Client: The target is an amidohydrolase-related domain-containing protein from bacteria.

Target sequence: MRIDAHHHLWDLSAVDYPWLMERGARRFFGDPTPIQRDYLIEEFRAEAAAQGFAGSVHIQVGAADGWAEARWVQGVADANPDCPLAQVVFCDLTSDGLSAQLDRFQTLASVRGVRQILGRAPGEDAVTGTNALLADPRFLAGVQEAGRRGLSFDLQLIPELMARTARVLQEAPGTQVALCHAGSPHDRSADGLARWAEQLKALSALPHVTCKLSGLGMFQHDWTQQDFAPIVATCLEQFGPERCMFGSNFPVDSLYSDYAALARAMRELVPQAAHQLVFGGTAQGFYRLI

Starting minibinder: MSKKELEKEIMKELLKEANKKLMEFIYKFQGEAQEEIDELFDVSFKLYKLEGKDFEKFMKLFEEFMKKYDELMKKMEEKQKKKKKKR

Computed backbone of the complex, before any changes:
């Protein structure tokens, strides 16, 4: 089964998304205006199914209330039994109420993991202070608790944090970790990619870390297939196809990519021998779809 | 607000400041200062352990964090100036 391991859906009348409802908002990936509209399962499935994807994984995307988002996504899964849909939900891993939050989320059959973003981009992170979670010992304890419950952790960060994060996550070997967006290689210069590749070794050395080949257009809006080649090759070299999985990051990546063009580029960059794993098998095992 | 409650709020705000300084250091040096980054993380971790528990020890450690941050910032800025002159 082919699986898109990283996408979003949103109904702006059903769930409150401040960043999608605020005019003039700017994000690390650019101007969200074209996607400040409903993005529903029918539209997503039309694009994904045309590329042979039968299942997918929804990732939390900044709802004001993560529970409201998770319930809505569960409703989408219930209404679409022919479309295997798992979800990764927002949970505050440093909260005193973590156990109660996880209890509630695990009442939803589609929930497979949690994500609390450690980093998006240097400029945005310096303003928001999101990276502070890495210094909080409750963050590691929260990641460990998720693992004890059979939940994965989706790791989104920047290359500058990889070495420290790897040291933290080696203390949570019972928690499966999905590295979002190849670790966000935001500096696409030759020197930037070299530093990213070196830092990535710290995470790839951990056997419980799996890499998502996703979101690469967020940091290079005018990308061509050749621009992604060194990133895809490095991830496959360091993690292997059994620890790499494709994600479209739609509709965010739709700002800069056509779904079919993105999927074709990734199929051409990933060696044919690795396609079964990278485009389905790895994600199916990691998120336990079907 | 009681003295204990005020102290907890002060420690919470100073932790935010320490983390902001740590992030500024990380972003400015783009991974070339891993050992220095680890030193700052280790002190920040100890600050979190004292939060809400021992105000006097927390304040002393926070002052040590800020002193270390300033020293490491100057060290790395001097290294970057030398690299630019050799270019």
């Amino acid at each position: 089964m082919r699986i898109d391991a990283h996408h979003h859906l949103w109904d702006l009348s059903a769930v409150d998304y401040p960043w999608l409802m605020e005019r003039g908002a700017r994000r690390f990936f650019g101007d969200p205006t074209p996607i400040q509209r409903d993005y529903l399962i029918e539209e997503f499935r039309a694009e994904a199914a045309a590329q042979g994807f039968a299942g997918s994984v929804h990732i939390q995307v900044g709802a004001a209330d993560g529970w409201a988002e998770a319930r809505w996504v569960q409703g989408v899964a219930d209404a679409n039994p022919d479309c295997p849909l798992a979800q990764v939900v927002f949970c505050d891993l440093t909260s005193d109420g973590l156990s109660a939050q996880l209890d509630r989320f695990q009442t939803l059959a589609s929930v497979r993991g949690v994500r609390q973003i450690l980093g998006r981009a240097p400029g945005e992170d310096a303003v928001t202070g999101t990276n502070a979670l890495l210094a909080d010992p409750r963050f590691l304890a929260g990641v460990q608790e998720a693992g004890r419950r059979g939940l994965s952790f989706d790791l989104q960060l920047i290359p500058e944090l990889m070495a420290r994060t790897a040291r933290v996550l080696q203390e949570a070997p019972g928690t499966q970790v999905a590295l979002c967006h190849a670790g966000s290689p935001h500096d696409r210069s030759a020197d930037g990619l070299a530093r990213w590749a070196e830092q990535l070794k710290a995470l790839s050395a951990l056997p419980h870390v799996t890499c998502k080949l996703s979101g690469l257009g967020m940091f290079q809006h005018d990308w061509t297939q050749q621009d992604f080649a060194p990133i895809v090759a490095t991830c496959l070299e360091q993690f292997g196809p059994e620890r790499c999985m494709f994600g479209s990051n739609f509709p965010v990546d739709s700002l800069y990519s056509d779904y079919a063009a993105l999927a074709r580029a990734m199929r051409e960059l990933v060696p044919q021998a690795a396609h079964q794993l990278v485009f389905g098998g790895t994600a199916q095992g990691f998120y336990r779809l079907i | 607000m009681s003295k204990k409650e005020l102290e907890k709020e002060i420690m919470k705000e100073l932790l935010k400041e320490a983390n902001k300084k740590l992030m500024e250091f990380i972003y400015k040096f783009q991974g070339e200062a891993q050992e220095e980054i680890d030193e700052l993380f280790d002190v920040s971790f100890k600050l979190y352990k004292l939060e809400g528990k021992d105000f006097e020890k927390f304040m002393k450690l926070f002052e040590e964090f800020m002193k270390k941050y300033d020293e490491l910032m100057k060290k790395m800025e001097e290294k970057q100036k030398k690299k630019k002159k050799k270019r």

Consultant: Every structure and effect here comes from a prediction model, with no binding measurements behind it.

Client: What is the expected effect of giving the binder isoleucine in place of Tyr27 and tryptophan in place of both Phe41 and Tyr48?

Consultant: It is expected to diminish binding. Originally, Tyr27 rests on target Pro122, Phe41 on target Leu134, Ala135 and Arg164, and Tyr48 on target Ala135, Asp136 and Pro137. The variant has no reliable placement, and no single swap can be blamed.

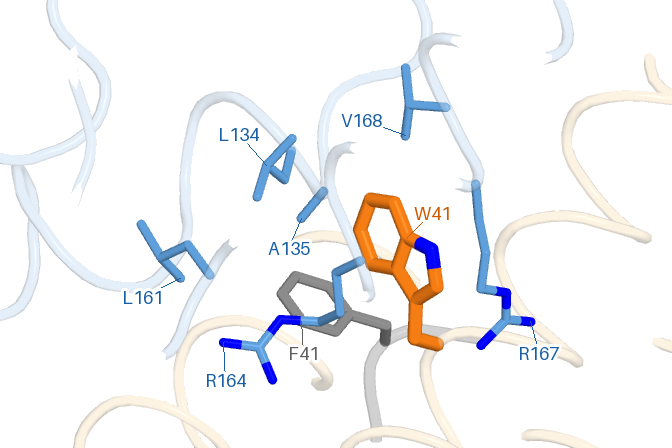
Tryptophan in place of binder Phe41 near target Leu134, Ala135 and Arg164, with the old side chain gray, the new one orange and target residues blue. In every panel, a dashed line is a polar contact in that particular model; a bond that most other predictions lack is treated as absent in the text.

Client: Does alanine in place of Gly31 reduce the binder's affinity?

Consultant: Yes, predicted affinity decreases. This loop glycine only grazes target Gln199, so contacts hardly explain why the docking becomes uncertain. Perhaps the loop needs glycine's backbone freedom.

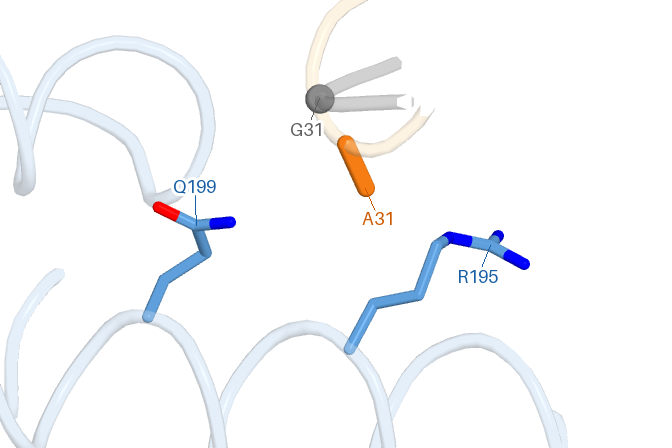
Alanine in place of binder Gly31, overlaid on the earlier pose beside target Arg195 and Gln199.

Client: How would you classify the effect of tyrosine in place of Phe41?

Consultant: Predicted binding is increased, making this the running best. From the binder's second helix, either ring lies against target Leu134, Ala135 and Arg164. The added hydroxyl may suit the polar groups nearby, though the unchanged contacts leave the gain unexplained.

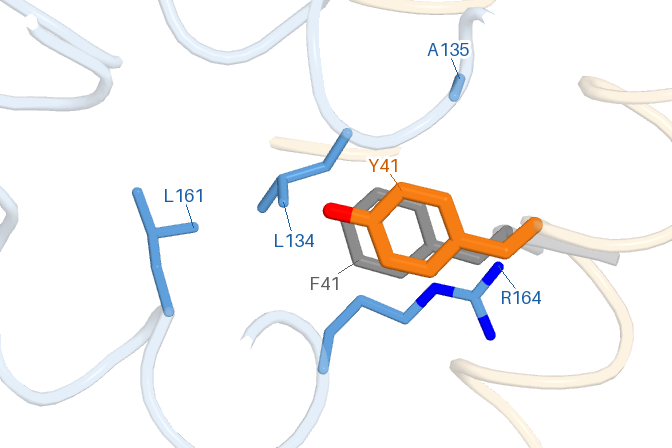
Tyrosine in place of binder Phe41, with target Leu134, Ala135, Leu161 and Arg164.

Client: With glutamate in place of both Asp42 and Phe45, and lysine in place of Ser44, would the complex be more or less stable?

Consultant: Much less stable, as modelled. In the running best, Asp42 skims target Arg164, Ser44 skims target Ala135, and Phe45 covers target Pro137. The variant finds no convincing fit, possibly because it brings charges to those last two nonpolar side chains.

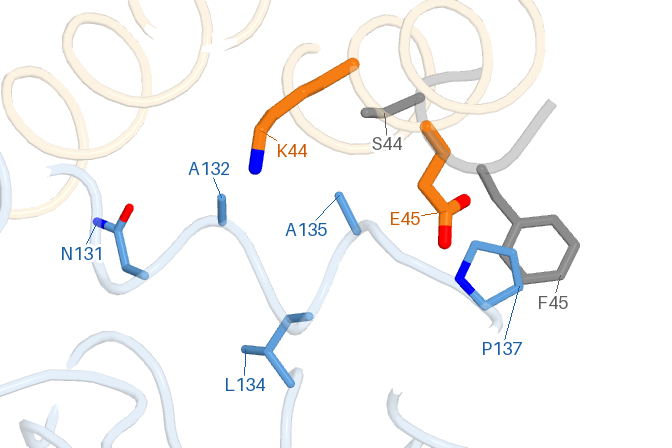
Glutamate in place of binder Phe45 and lysine in place of Ser44, near target Ala135 and Pro137.

Client: Suppose the only swap is lysine in place of Phe45. What happens to binding?

Consultant: Computed binding falls sharply. The ring that covers target Pro137 is gone, and the binder cannot be placed with confidence. This suggests that a charged side chain is unwelcome beside the proline.

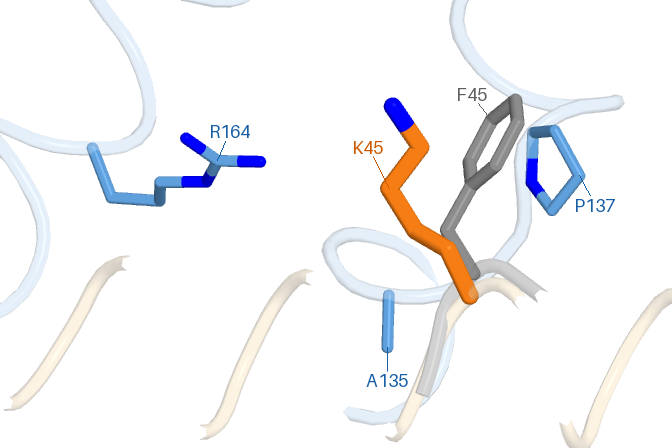
Lysine in place of binder Phe45, with target Ala135, Pro137 and Arg164.

Client: Is complex formation favoured by arginine in place of Ile26, proline in place of Tyr41 and tryptophan in place of Phe45?

Consultant: It is predicted to be strongly disfavoured. Beforehand, Ile26 meets target Glu160, Tyr41 the target patch around Leu134, and Phe45 target Pro137. Afterwards no dependable arrangement emerges. Proline may disrupt the second helix, but its effect is not isolated.

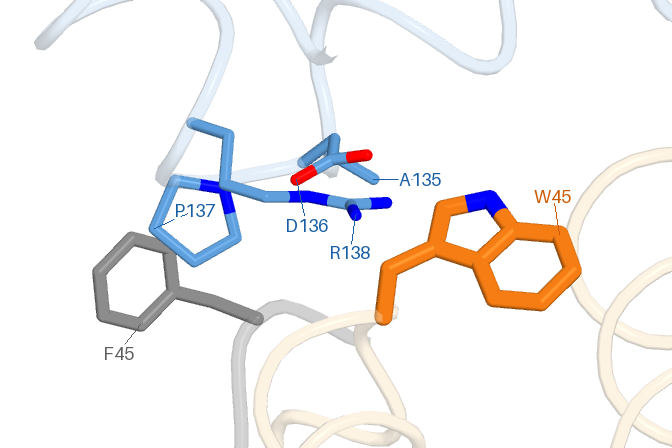
Tryptophan in place of binder Phe45, overlaid on the earlier pose near target Asp136 and Pro137.

Client: What should I expect from isoleucine in place of Gln34 and methionine in place of Ser44?

Consultant: They are expected to enhance binding greatly, and both join the running best. Gln34 lies on target Ala163, whereas Ile34 meets target Glu160 and Gln199, perhaps suiting their carbon stems. Met44, like the serine, only brushes target Ala135.

The binder also shifts: its Met23, Tyr27 and Gln30 gain contacts with target Gly129, Gly123 and Pro122 respectively, while its Asp38 loses packing against target Arg167. Either swap could contribute.

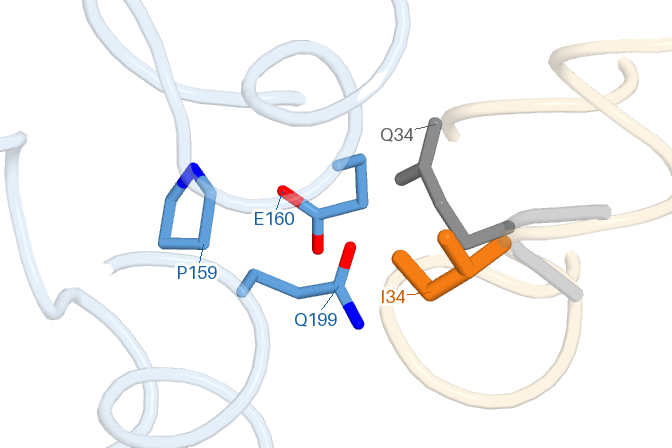
Isoleucine in place of binder Gln34 near target Glu160 and Gln199, with the old binder overlaid on the new pose.

Client: Do arginine in place of Met23 and leucine in place of Ile34 reduce affinity?

Consultant: Yes, modelled affinity drops steeply. On the first helix, Met23 sits against target Gly129, Asn131 and Ala132. Arginine keeps the first, loses the other two and hydrogen-bonds to the backbone of target Ala126. Leu34 retains isoleucine's partners, and binder Met44 settles onto target Ala135. That makes arginine the likelier cause, without proving it.

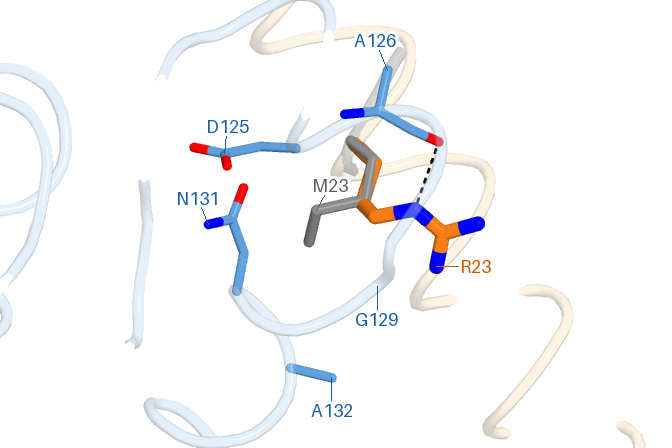
Arginine in place of binder Met23, with target Ala126, Gly129, Asn131 and Ala132.

Client: Is binding increased, decreased or unchanged with tyrosine in place of Asp38?

Consultant: Greatly decreased, by prediction. From the second helix, Asp38 forms salt bridges with target Arg164 and Arg167. A bulky, neutral ring cannot replace that charge pairing, which probably explains why the variant lacks a clear binding position.

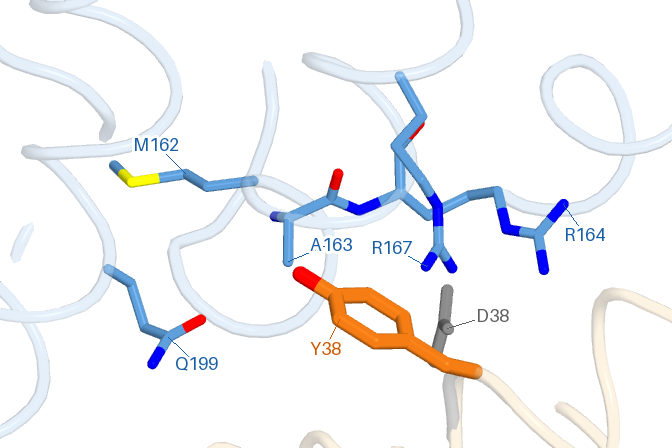
Tyrosine in place of binder Asp38, overlaid on the earlier pose near target Arg164 and Arg167.

Client: Would histidine in place of Ile37, glycine in place of Asp38 and tryptophan in place of Phe45 make the complex more or less stable?

Consultant: Far less stable in the model, with no trustworthy docking. The swaps remove the isoleucine against target Glu160, the aspartate bridging both target arginines, and the phenylalanine on target Pro137. Losing the acid again plausibly hurts, although the other swaps may too.

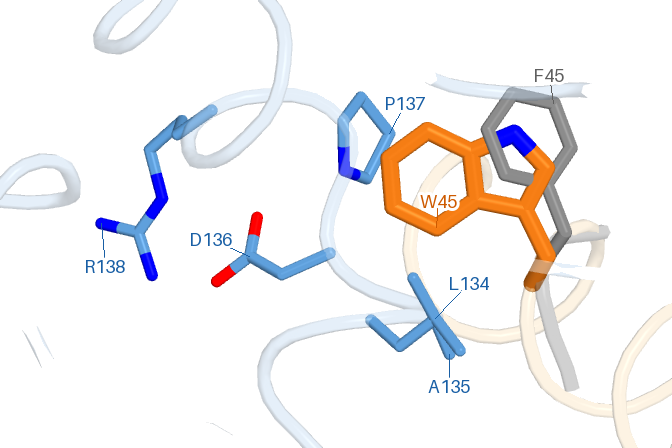
Tryptophan in place of binder Phe45, overlaid on the earlier pose beside target Ala135, Asp136 and Pro137.

Client: What happens with tryptophan in place of Met23, glycine in place of Phe45 and phenylalanine in place of Tyr48?

Consultant: Predicted binding increases, and all three enter the running best. Where methionine reaches target Gly129, Asn131 and Ala132, Trp23 spreads across target Pro122, Asp125, Ala126, Asn131, Ile158 and Leu161. Gly45 hardly reaches target Pro137, while Phe48 keeps target Ala135 and Asp136 and trades Pro137 for Ala132.

Binder Asn19 gains hydrogen bonds to target Asn131 and the backbone of Gly129 and Ala132, though binder Tyr27 and Gln30 lose some contacts. The broad tryptophan ring may fill a partly hydrophobic hollow, but the credit belongs to the set.

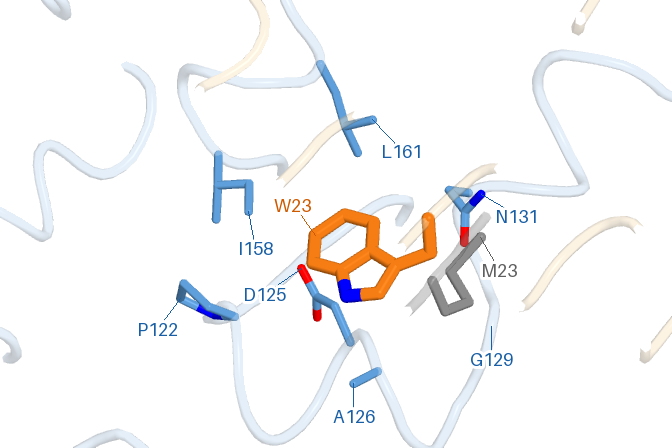
Tryptophan in place of binder Met23, with target Pro122, Ala126, Asn131, Ile158 and Leu161.

Client: Do tyrosine in place of Gly31 and lysine in place of Tyr41 favour or disfavour the complex?

Consultant: They heavily disfavour it in the prediction, leaving its geometry uncertain. Gly31 lightly touches target Glu160 and Gln199, while Tyr41 now adds a hydrogen bond to the backbone of target Asn131 to its packing. Lysine might repel target Arg164, and tyrosine might strain the binder's loop.

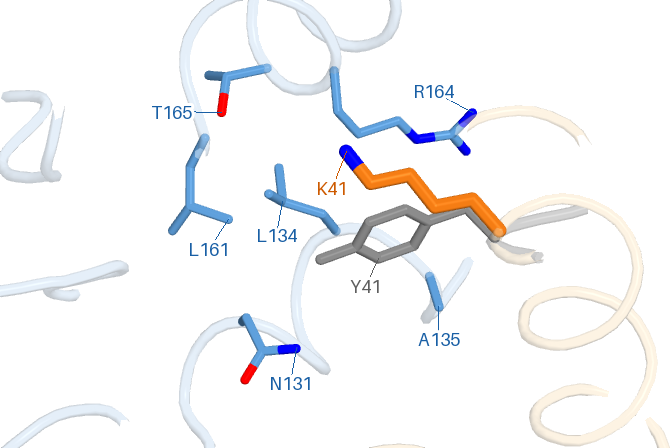
Lysine in place of binder Tyr41, overlaid on the earlier pose near target Asn131, Leu134 and Arg164.

Client: What is the expected effect of alanine in place of Tyr27, valine in place of Ile34 and glutamate in place of Asp38?

Consultant: Essentially none is expected, so the running best stands. Ala27 gives up tyrosine's contacts with target Pro122 and Glu160, and Val34 only grazes target Ala163, where isoleucine now rests. Binder Gln30 exchanges target Arg195 and Gln199 for Glu160. Glu38 preserves both salt bridges, suggesting that charge matters more than length there.

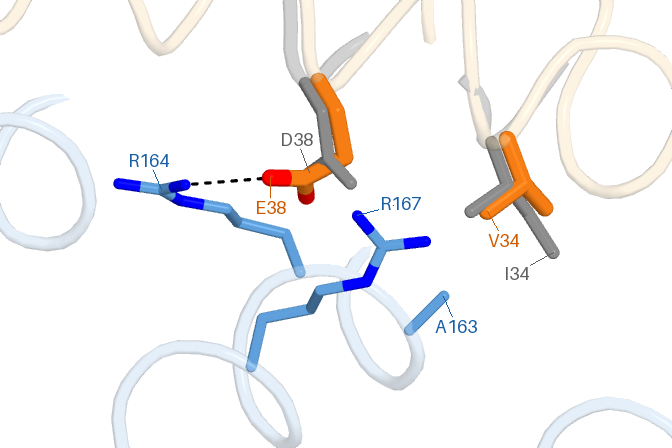
Glutamate in place of binder Asp38 and valine in place of Ile34, with target Ala163, Arg164 and Arg167.

Client: Do threonine in place of Trp23 and valine in place of Phe48 reduce affinity?

Consultant: Yes, computed affinity is much lower. Thr23 keeps target Asp125 and Ala126 and hydrogen-bonds to Asn131, but loses Pro122, Ile158 and Leu161. Val48 retains only target Asp136. Binder Tyr27 picks up target Asp125 and Ile158, while binder Asn19 and Gln30 lose hydrogen bonding to target Ala132 and Gln199 respectively. The smaller side chains probably cover too little nonpolar surface.

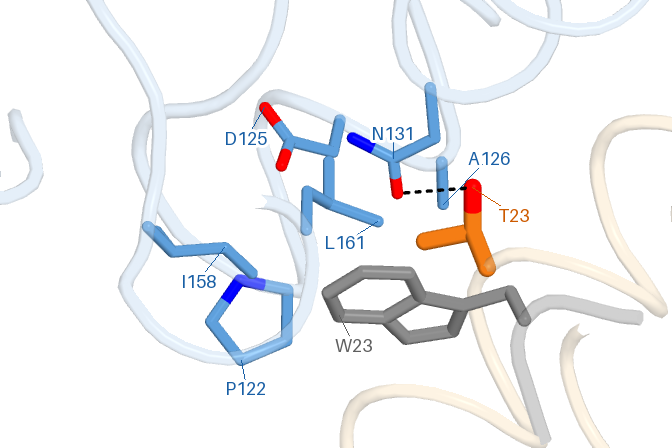
Threonine in place of binder Trp23, with target Pro122, Asp125, Asn131, Ile158 and Leu161.

Client: Which design is best overall?

Consultant: The one carrying Trp23, Ile34, Tyr41, Met44, Gly45 and Phe48. It has a confidently modelled interface and is predicted to bind far better than the start.

Its sequence: MSKKELEKEIMKELLKEANKKLWEFIYKFQGEAIEEIDELYDVMGKLFKLEGKDFEKFMKLFEEFMKKYDELMKKMEEKQKKKKKKR

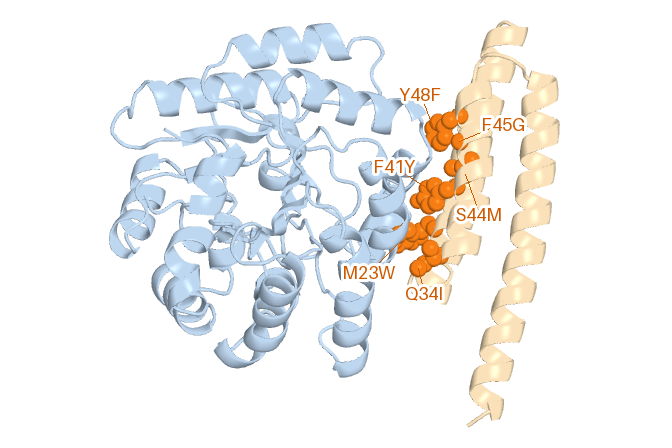
The whole final complex, with the target pale blue, the binder pale orange and side chains that differ from the start as orange spheres.

Client: What does this target want from a binder?

Consultant: The predictions favour an acid at binder position 38, facing target Arg164 and Arg167, and aromatic rings over the target's nonpolar patches: tryptophan at 23 against Pro122, Ile158 and Leu161, tyrosine at 41 against Leu134 and Ala135, and phenylalanine at 48 against Ala132 and Ala135. Binder Asn19 adds hydrogen bonds, and Ile34 with Met44 is favoured as a pair. Among the retained swaps, only Tyr41 shows its benefit alone.

In the binder, they argue against alanine at 31, tyrosine at 38 and lysine at 45, although 45 can do without a ring in the final combination. Less directly, combined swaps warn against arginine at 23, proline or lysine at 41, and shrinking 23 and 48 together.